User: The target is the FxDxF family PEP-CTERM protein from Sphingomonas.

Target sequence: MTNVLRFAAALALSTGLATGASAAVITPQIDGNAGSFANPTVQCTPTVNSCPSGQSFTDTVTFTTPTGYNSVSSILNSTYNTSNPLTNLNFNSVVLNNSVSNYSFNIANGVFDSASREMIPLIANATNVLTINGTTFGDASYSGTLSFGATPAVPEPATWALMLLGFGAVGFSMRRRNSQQLLTQMA

Starting minibinder: DYSLYKGEAEVEVGDEIYLVKQYRFSRKTLKESEKIFKKNIKLMFANKKKPKIKNIKFKLIKKQ

Modelled complex:
């Protein structure tokens, strides 16, 4: 069986059982220090390809902390249909529960939507639940990545945030003479 | 320790074109990370009829 059929079968079982608020229950594919997951169809209720008012959805991604790792960095991304741009989705809230605490993701919505958080601590052998709340306008999908680490699970404000602050500080210093450099958006 | 990558692709489904843009944290090489990206695109379009994946781009954005 191909990975496509296995993933589709799991999603079909989840959506068939949870047609209410918790529509999909997703198990990520984990290979060493990398995990991947997707919901290939986030449709409106009743099952239609388009709902201009939008409808809320709630999906969960459940996984056990892989042996030998104590942290995870994660990014979710949505797709964009150029032929029907009104049929997309937005992320409203993304939270990882590591069996002890909740860790909210930083959400950036636009033409391409994303949600991310770095260096979330994980408990050995614990069940982790990533809860994804969003709004679908039909015929939408998203994917996500998990990058597991074995470093101490101290959330540094540093790695992601310092890169942003570092670029900002340089831009701000130069901005006193040239305001357009504050618009550098690349991180 | 880990890197940030950006993957882009176009996926044709009949007359429709989907744009995929995905950022990934990865502790794997660029080559291994691109392979995972391609696999993940197939999962994203598993429910679509005969998707054709085109114009795949995958690059390193920042190294830690």
């Amino acid at each position: 069986m191909t990975n496509v059929l296995r993933f589709a079968a799991a999603l079909a079982l989840s959506t068939g059982l949870a047609t209410g608020a918790s529509a999909a229950v997703i198990t990520p594919q984990i290979d060493g220090n990398a995990g991947s997951f997707a919901n290939p169809t986030v449709q409106c209720t009743p099952t239609v390809n388009s709902c201009p008012s939008g409808q809320s959805f709630t999906d969960t991604v459940t996984f056990t902390t892989p042996t030998g790792y104590n942290s995870v960095s994660s990014i979710l991304n949505s797709t964009y249909n150029t032929s029907n741009p009104l049929t997309n989705l937005n992320f409203n809230s993304v939270v990882l529960n590591n069996s002890v605490s909740n860790y909210s993701f930083n959400i950036a919505n636009g033409v391409f939507d994303s949600a991310s958080r770095e260096m979330i601590p994980l408990i050995a052998n614990a069940t982790n639940v990533l809860t994804i709340n969003g709004t679908t306008f039909g015929d939408a999908s998203y994917s996500g990545t998990l990058s597991f680490g074995a470093t101490p699970a101290v959330p540094e404000p540093a790695t992601w945030a310092l890169m942003l602050l570092g670029f900002g500080a340089v831009g701000f210093s130069m901005r006193r003479r040239n305001s357009q450099q504050l618009l550098t958006q690349m991180a | 320790d880990y890197s940030l990558y950006k993957g882009e692709a176009e996926v044709e489904v009949g007359d429709e074109i989907y744009l995929v843009k995905q950022y990934r944290f990865s502790r794997k090489t660029l080559k291994e990370s691109e392979k995972i990206f391609k696999k993940n695109i197939k999962l994203m379009f598993a429910n679509k009829k005969k998707p054709k994946i085109k114009n795949i781009k995958f690059k390193l954005i920042k190294k830690q």

Reply: All structures and outcomes here rest on computed predictions of the interface, not on measured affinities.

User: The first step is Tyr18Lys, in the binder's second strand. The tyrosine hydrogen-bonds to target Asn81 and Asp139 and rests against Asn81. What happens?

Reply: The variant underperforms in silico, so the start remains the working design. No reliable bound arrangement emerges. Lysine might seem suited to an aspartate, but probably cannot replace the ring and its hydroxyl.

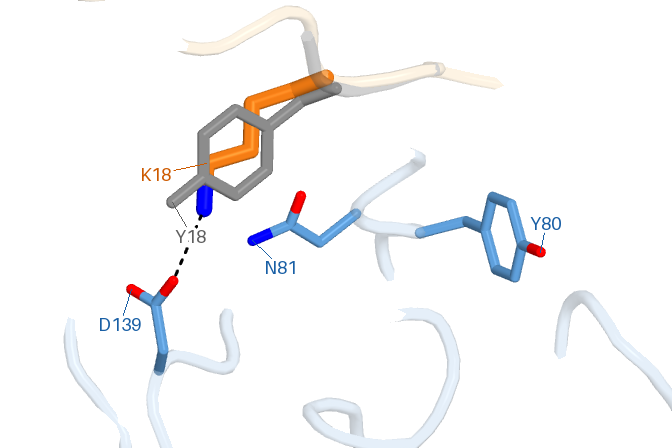
Tyr18Lys near target Tyr80, Asn81 and Asp139, with the old side chain gray, the new one orange and target residues blue. Dashes in these pictures mark polar contacts in a single prediction; the text follows the consensus of the predictions, so the two can differ.

User: What about Lys21Gln/Arg27Met? Binder Lys21 lies against target Phe112, and Arg27, in a binder loop, against target Asn33 and Gly149.

Reply: The modelled interface holds level, and neither replacement is kept. Gln21 still meets Phe112, suggesting that contact needs no charge, while Met27 only grazes target Asn33 and Phe148.

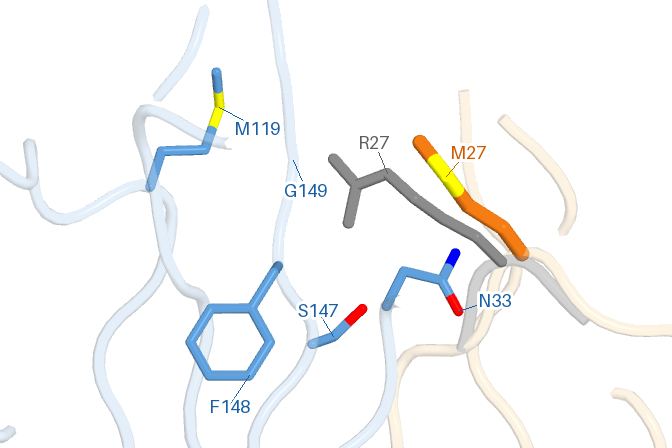
Arg27Met beside target Asn33, Phe148 and Gly149.

User: And Glu16Asp/Arg27Leu? Besides the same arginine, this changes a second-strand glutamate that touches target Ser83 near the like-charged Asp139.

Reply: Predicted binding is about the same, so both are dropped. Asp16 shifts onto target Asn81 but stays near Asp139, presumably leaving any repulsion unrelieved. Leu27 touches target Asn33.

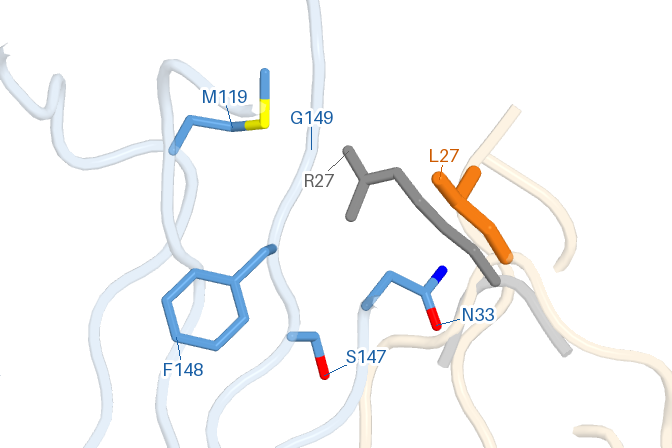
Arg27Leu with target Asn33, Phe148 and Gly149.

User: How does Tyr23Arg/Gln64Leu fare? Binder Tyr23 rests on target Ile75 and has a backbone hydrogen bond to Asn77. The binder's terminal Gln64 has no lasting contact.

Reply: It roughly ties in silico and is not kept. Arg23 only brushes those residues and Leu64 stays uninvolved. The contacts do not explain why this is tolerated.

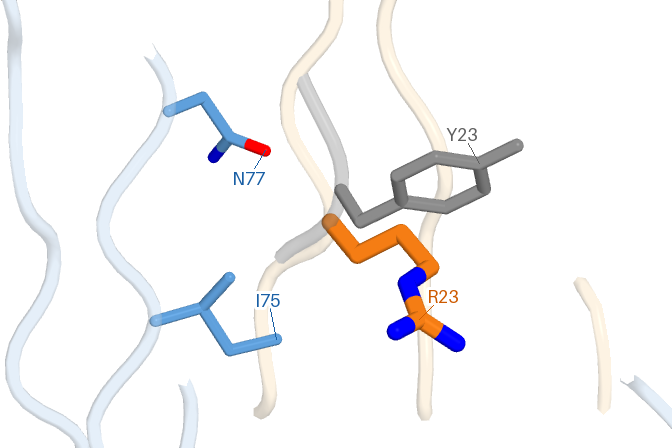
Tyr23Arg next to target Ile75 and Asn77.

User: In the binder's helix, Asn40 skims target Ser36, Phe37, Ala38, Ser143 and Gly144. What does Asn40Gln do?

Reply: The prediction hardly moves, and Asn40 stays. The longer amide meets Ser143 and hydrogen-bonds to the backbones of Phe37 and Gly144, but binder Met44 loses target Thr79, possibly offsetting that.

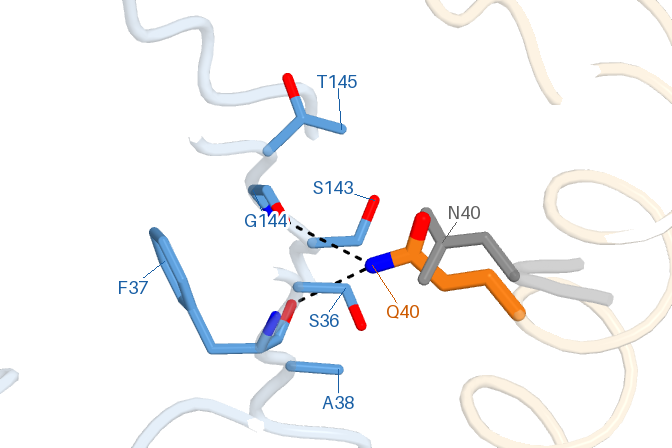
Asn40Gln among target Phe37, Ser143 and Gly144.

User: And Asn40Tyr, at that same lightly touching position?

Reply: This is a poorer predicted binder and is discarded. It cannot be placed on the target with confidence; perhaps the ring is too bulky for a space that accepts either amide.

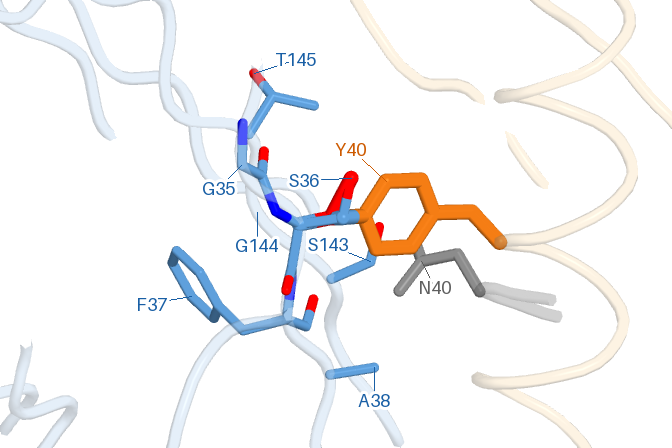
Asn40Tyr amid target Ser36, Phe37, Ser143 and Gly144.

User: Met44Ser changes a helix residue lying against target Thr79 and Ser143. What follows?

Reply: The modelled interface deteriorates, so Met44 stays. There is no dependable pose to inspect, but serine is probably too short and polar to supply methionine's packing.

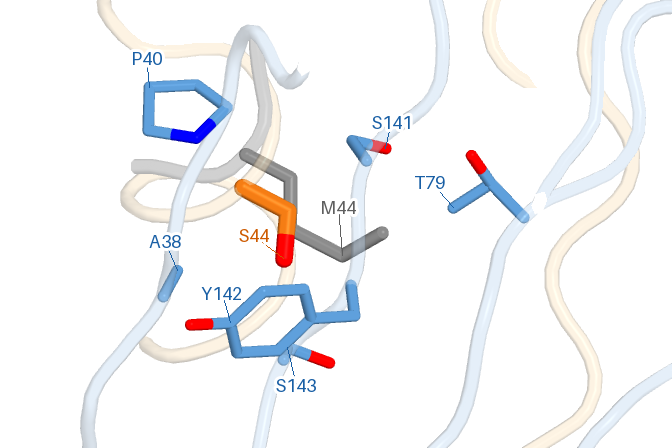
Met44Ser facing target Thr79, Tyr142 and Ser143.

User: What of Asp15Asn/Arg27Tyr, both in binder loops? The aspartate grazes target Ser83, and the arginine contacts target Asn33 and Gly149.

Reply: The pair outperforms the working design in silico, and both are carried forward. Asn15 still grazes Ser83, while Tyr27 lies against target Phe148 and Gly149. Among other gains, binder Phe25 forms a backbone hydrogen bond to target Ser147. Aromatic packing is a plausible cause, though this step cannot separate the replacements.

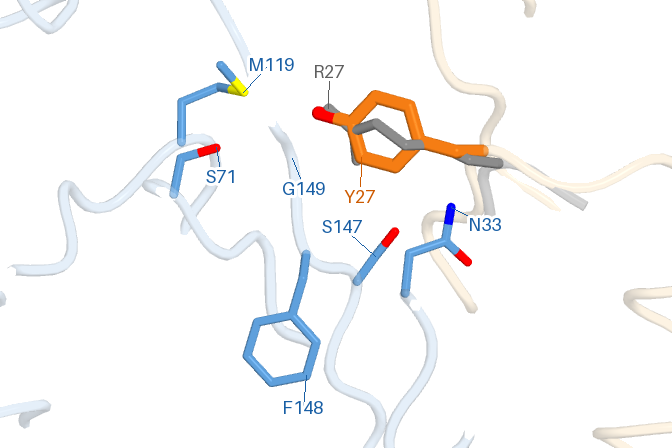
Arg27Tyr alongside target Asn33, Ser147, Phe148 and Gly149.

User: Binder Asn40 now rests on target Ser36. How does Asn40Gln do in this setting?

Reply: Predicted binding is again essentially unchanged, and the replacement is left out. Glutamine reaches the same target backbone groups, while binder Leu43 loses target Ala38. Added hydrogen bonds may only repay the cost of displacing water.

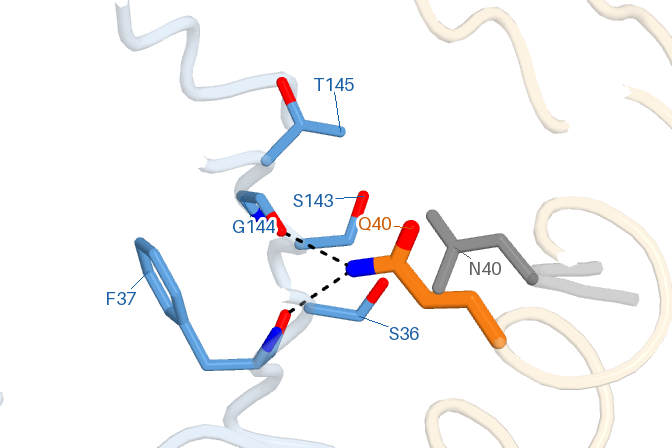
Asn40Gln with target Ser36, Phe37 and Gly144.

User: Next is Arg24Gln, in the second strand. The arginine hydrogen-bonds to target Ser36 and leans on Thr145.

Reply: The modelled interface improves greatly, and this becomes the working design. Gln24 keeps the Thr145 contact without the Ser36 bond, and binder Gln22 loses Thr145. These contacts do not explain the gain; a smaller, neutral side chain may be cheaper to bury here.

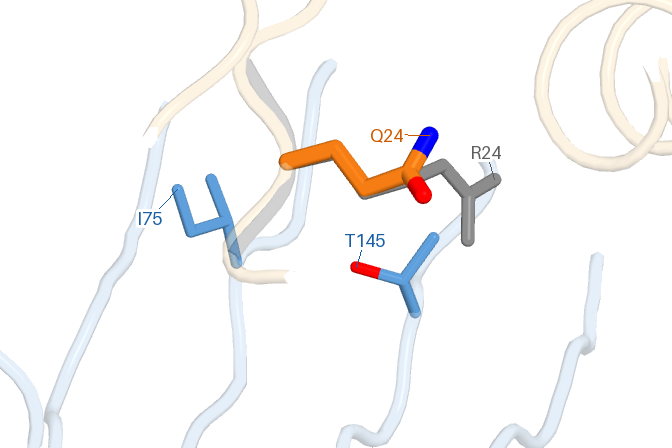
Arg24Gln near target Ile75 and Thr145, with the old binder laid onto the new pose.

User: What about Leu19Trp/Leu43Phe? Binder Leu19 pairs its backbone with target Tyr80 and touches Tyr80, Thr82 and Phe112. Leu43, in the binder's helix, skims target Gln29, Ser36, Ala38 and Pro40.

Reply: The result is a poorer predicted binder, so both leucines stay. Trp19 keeps the same partners, and Phe43 presses on target Phe37 and Ala38. Either ring might crowd the fit, but the contacts reveal no culprit.

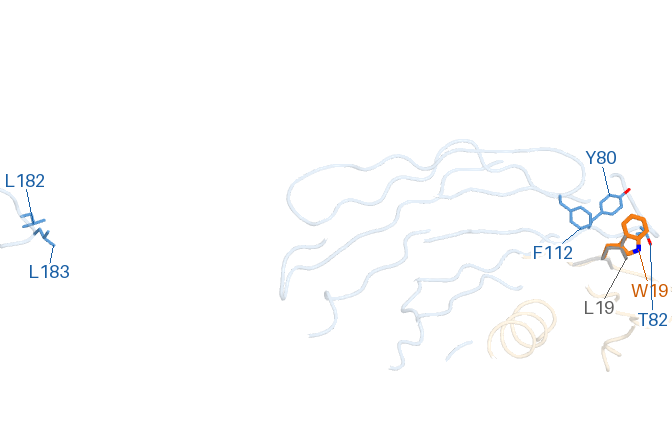
Leu19Trp beside target Tyr80, Thr82 and Phe112.

User: And Gln24Tyr/Met44Ala? The glutamine touches target Thr145, and the methionine now covers target Thr79, Tyr142 and Ser143.

Reply: This underperforms in silico and is set aside. Tyr24 retains Thr145, but Ala44 trades that packing for a backbone hydrogen bond to target Ser141. As with Met44Ser, lost bulk is a likely cause, although Tyr24 may contribute.

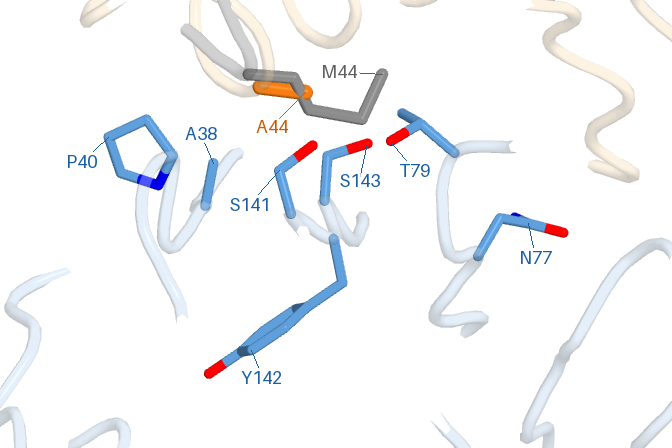
Met44Ala with target Thr79, Ser141, Tyr142 and Ser143.

User: Lys62Thr alters a fourth-strand residue with no stable target contact. Does it matter?

Reply: The modelled interface is no better or worse, and Lys62 remains. Threonine makes no lasting contact either, which probably accounts for the tie.

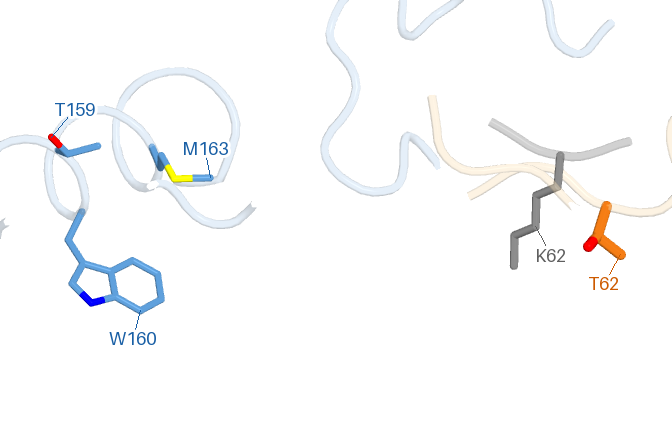
Lys62Thr shown with target Thr159, Trp160 and Met163.

User: How about Glu8Ser, in the first strand, where the glutamate also lacks a regular target partner?

Reply: It performs comparably in silico and is not adopted. Binder Tyr2 gains packing against target Glu118, but Ser8 itself appears to stay outside the interface.

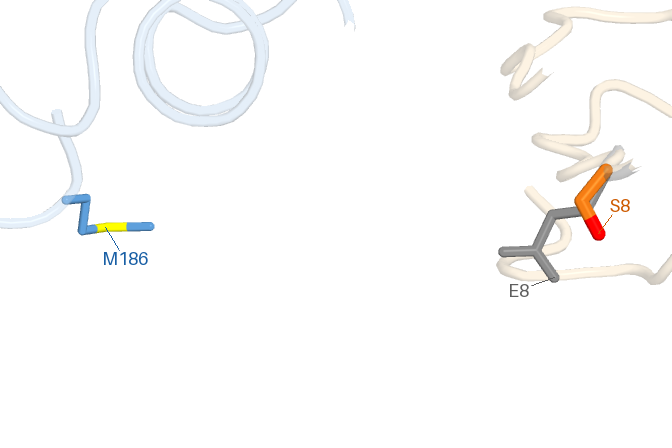
Glu8Ser shown with target Met186.

User: What does Ile17Glu do? This second-strand isoleucine uses its backbone to hydrogen-bond with target Thr82 and Ser83.

Reply: Predicted binding holds steady, and Ile17 is retained. Glu17 preserves those bonds and adds backbone pairing with Ser83, suggesting the main chain matters more here than the side chain.

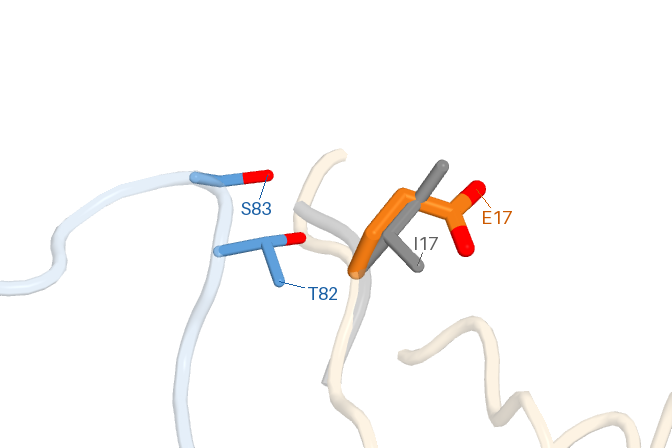
Ile17Glu along target Thr82 and Ser83.

User: Consider Glu16Asn/Ile36Phe. The glutamate touches target Ser83, while the helix isoleucine brushes target Ala34, Ser36 and Thr145.

Reply: The modelled interface deteriorates, and neither is kept. Asn16 still meets Ser83, and Phe36 presses against its three neighbours plus target Gly35. Binder Tyr18 switches its hydrogen bond from target Asn81 to Asp139. Crowding or that switch could be responsible, but neither replacement is isolated.

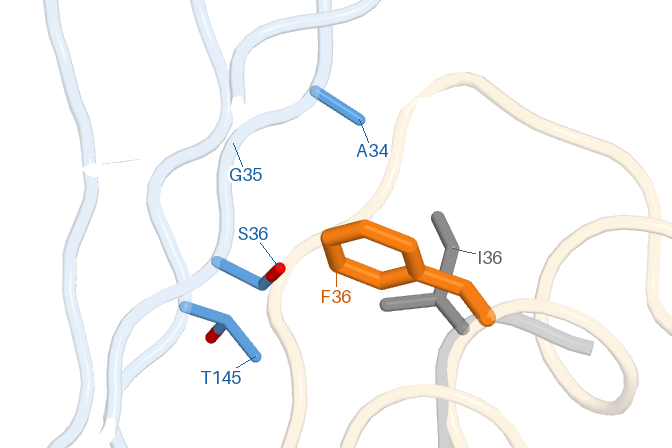
Ile36Phe opposite target Ala34, Gly35, Ser36 and Thr145.

User: And Tyr27Lys? The loop tyrosine now lies across target Ser147, Phe148 and Gly149.

Reply: Lysine makes a poorer predicted binder, so Tyr27 stays. Lys27 merely skims that stretch, and binder Lys28 loses its hydrogen bond to target Asn33. This single replacement supports the idea that the patch suits a flat ring better than a flexible, charged chain.

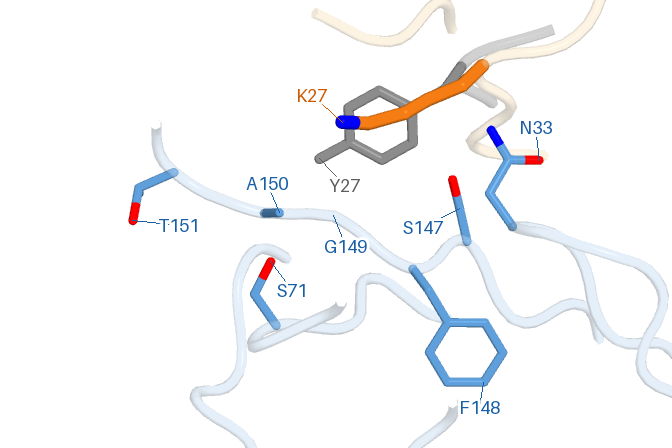
Tyr27Lys near target Asn33, Ser147, Phe148 and Gly149.

User: What happens with Gln22Ser? This second-strand glutamine rests on target Asn77 and hydrogen-bonds to Ser143.

Reply: It outperforms the working design in silico and is kept. Ser22 retains Asn77 but gives up the Ser143 bond. Binder Asn40 gains a hydrogen bond to the backbone of target Gly144, and binder Tyr2 settles against target Glu118. The shorter side chain may let its surroundings seat more closely.

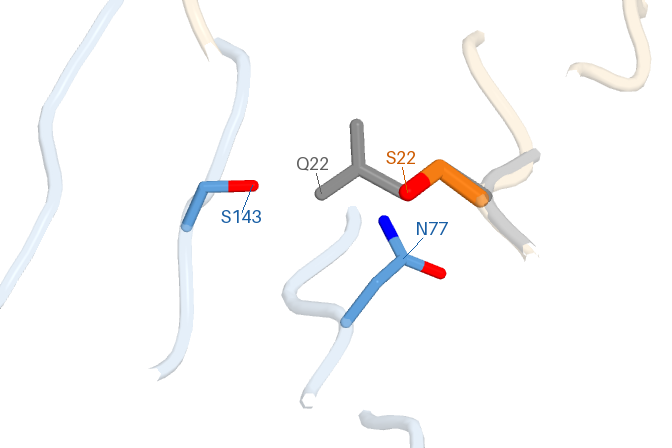
Gln22Ser with target Asn77 and Ser143.

User: Which design comes out best overall, and what does this target want?

Reply: The best carries Asp15Asn/Gln22Ser/Arg24Gln/Arg27Tyr. It is a far better predicted binder than the start, with a confidently modelled interface.

Final sequence: DYSLYKGEAEVEVGNEIYLVKSYQFSYKTLKESEKIFKKNIKLMFANKKKPKIKNIKFKLIKKQ

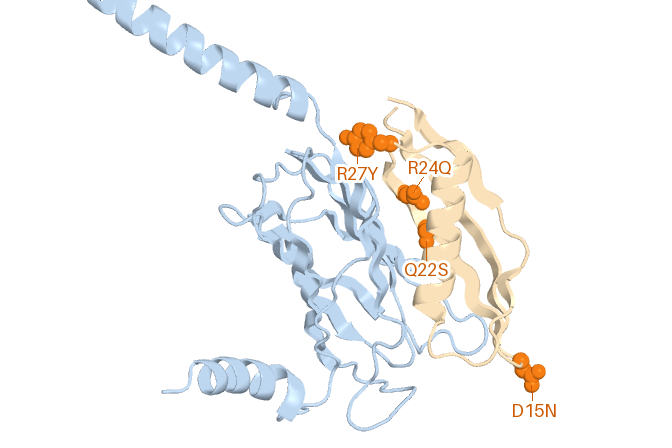
The whole final complex, with the target pale blue, the binder pale orange and side chains that differ from the start as orange spheres.

The predictions favor a binder strand whose positions 17 and 19 pair with the backbones of target Thr82 and Tyr80. Along it, they favor tyrosine at 18 against target Asn81, a small serine at 22 against Asn77, and especially neutral glutamine over arginine at 24 against Thr145. They also favor an aromatic ring at binder position 27 over target Phe148 and Gly149, an amide at binder position 40, and a long hydrophobic methionine at 44 over target Thr79, Tyr142 and Ser143.

Other modelled contacts go untested, including binder Tyr2 and Phe25 against target Glu118 and the salt bridge from binder Lys48 to target Asp139.

On the binder, the predictions argue against lysine at 18 or 27, tyrosine at 40 and short side chains at 44. Added aromatic bulk at 19, 36 and 43 is also suspect, though that evidence comes only from paired replacements.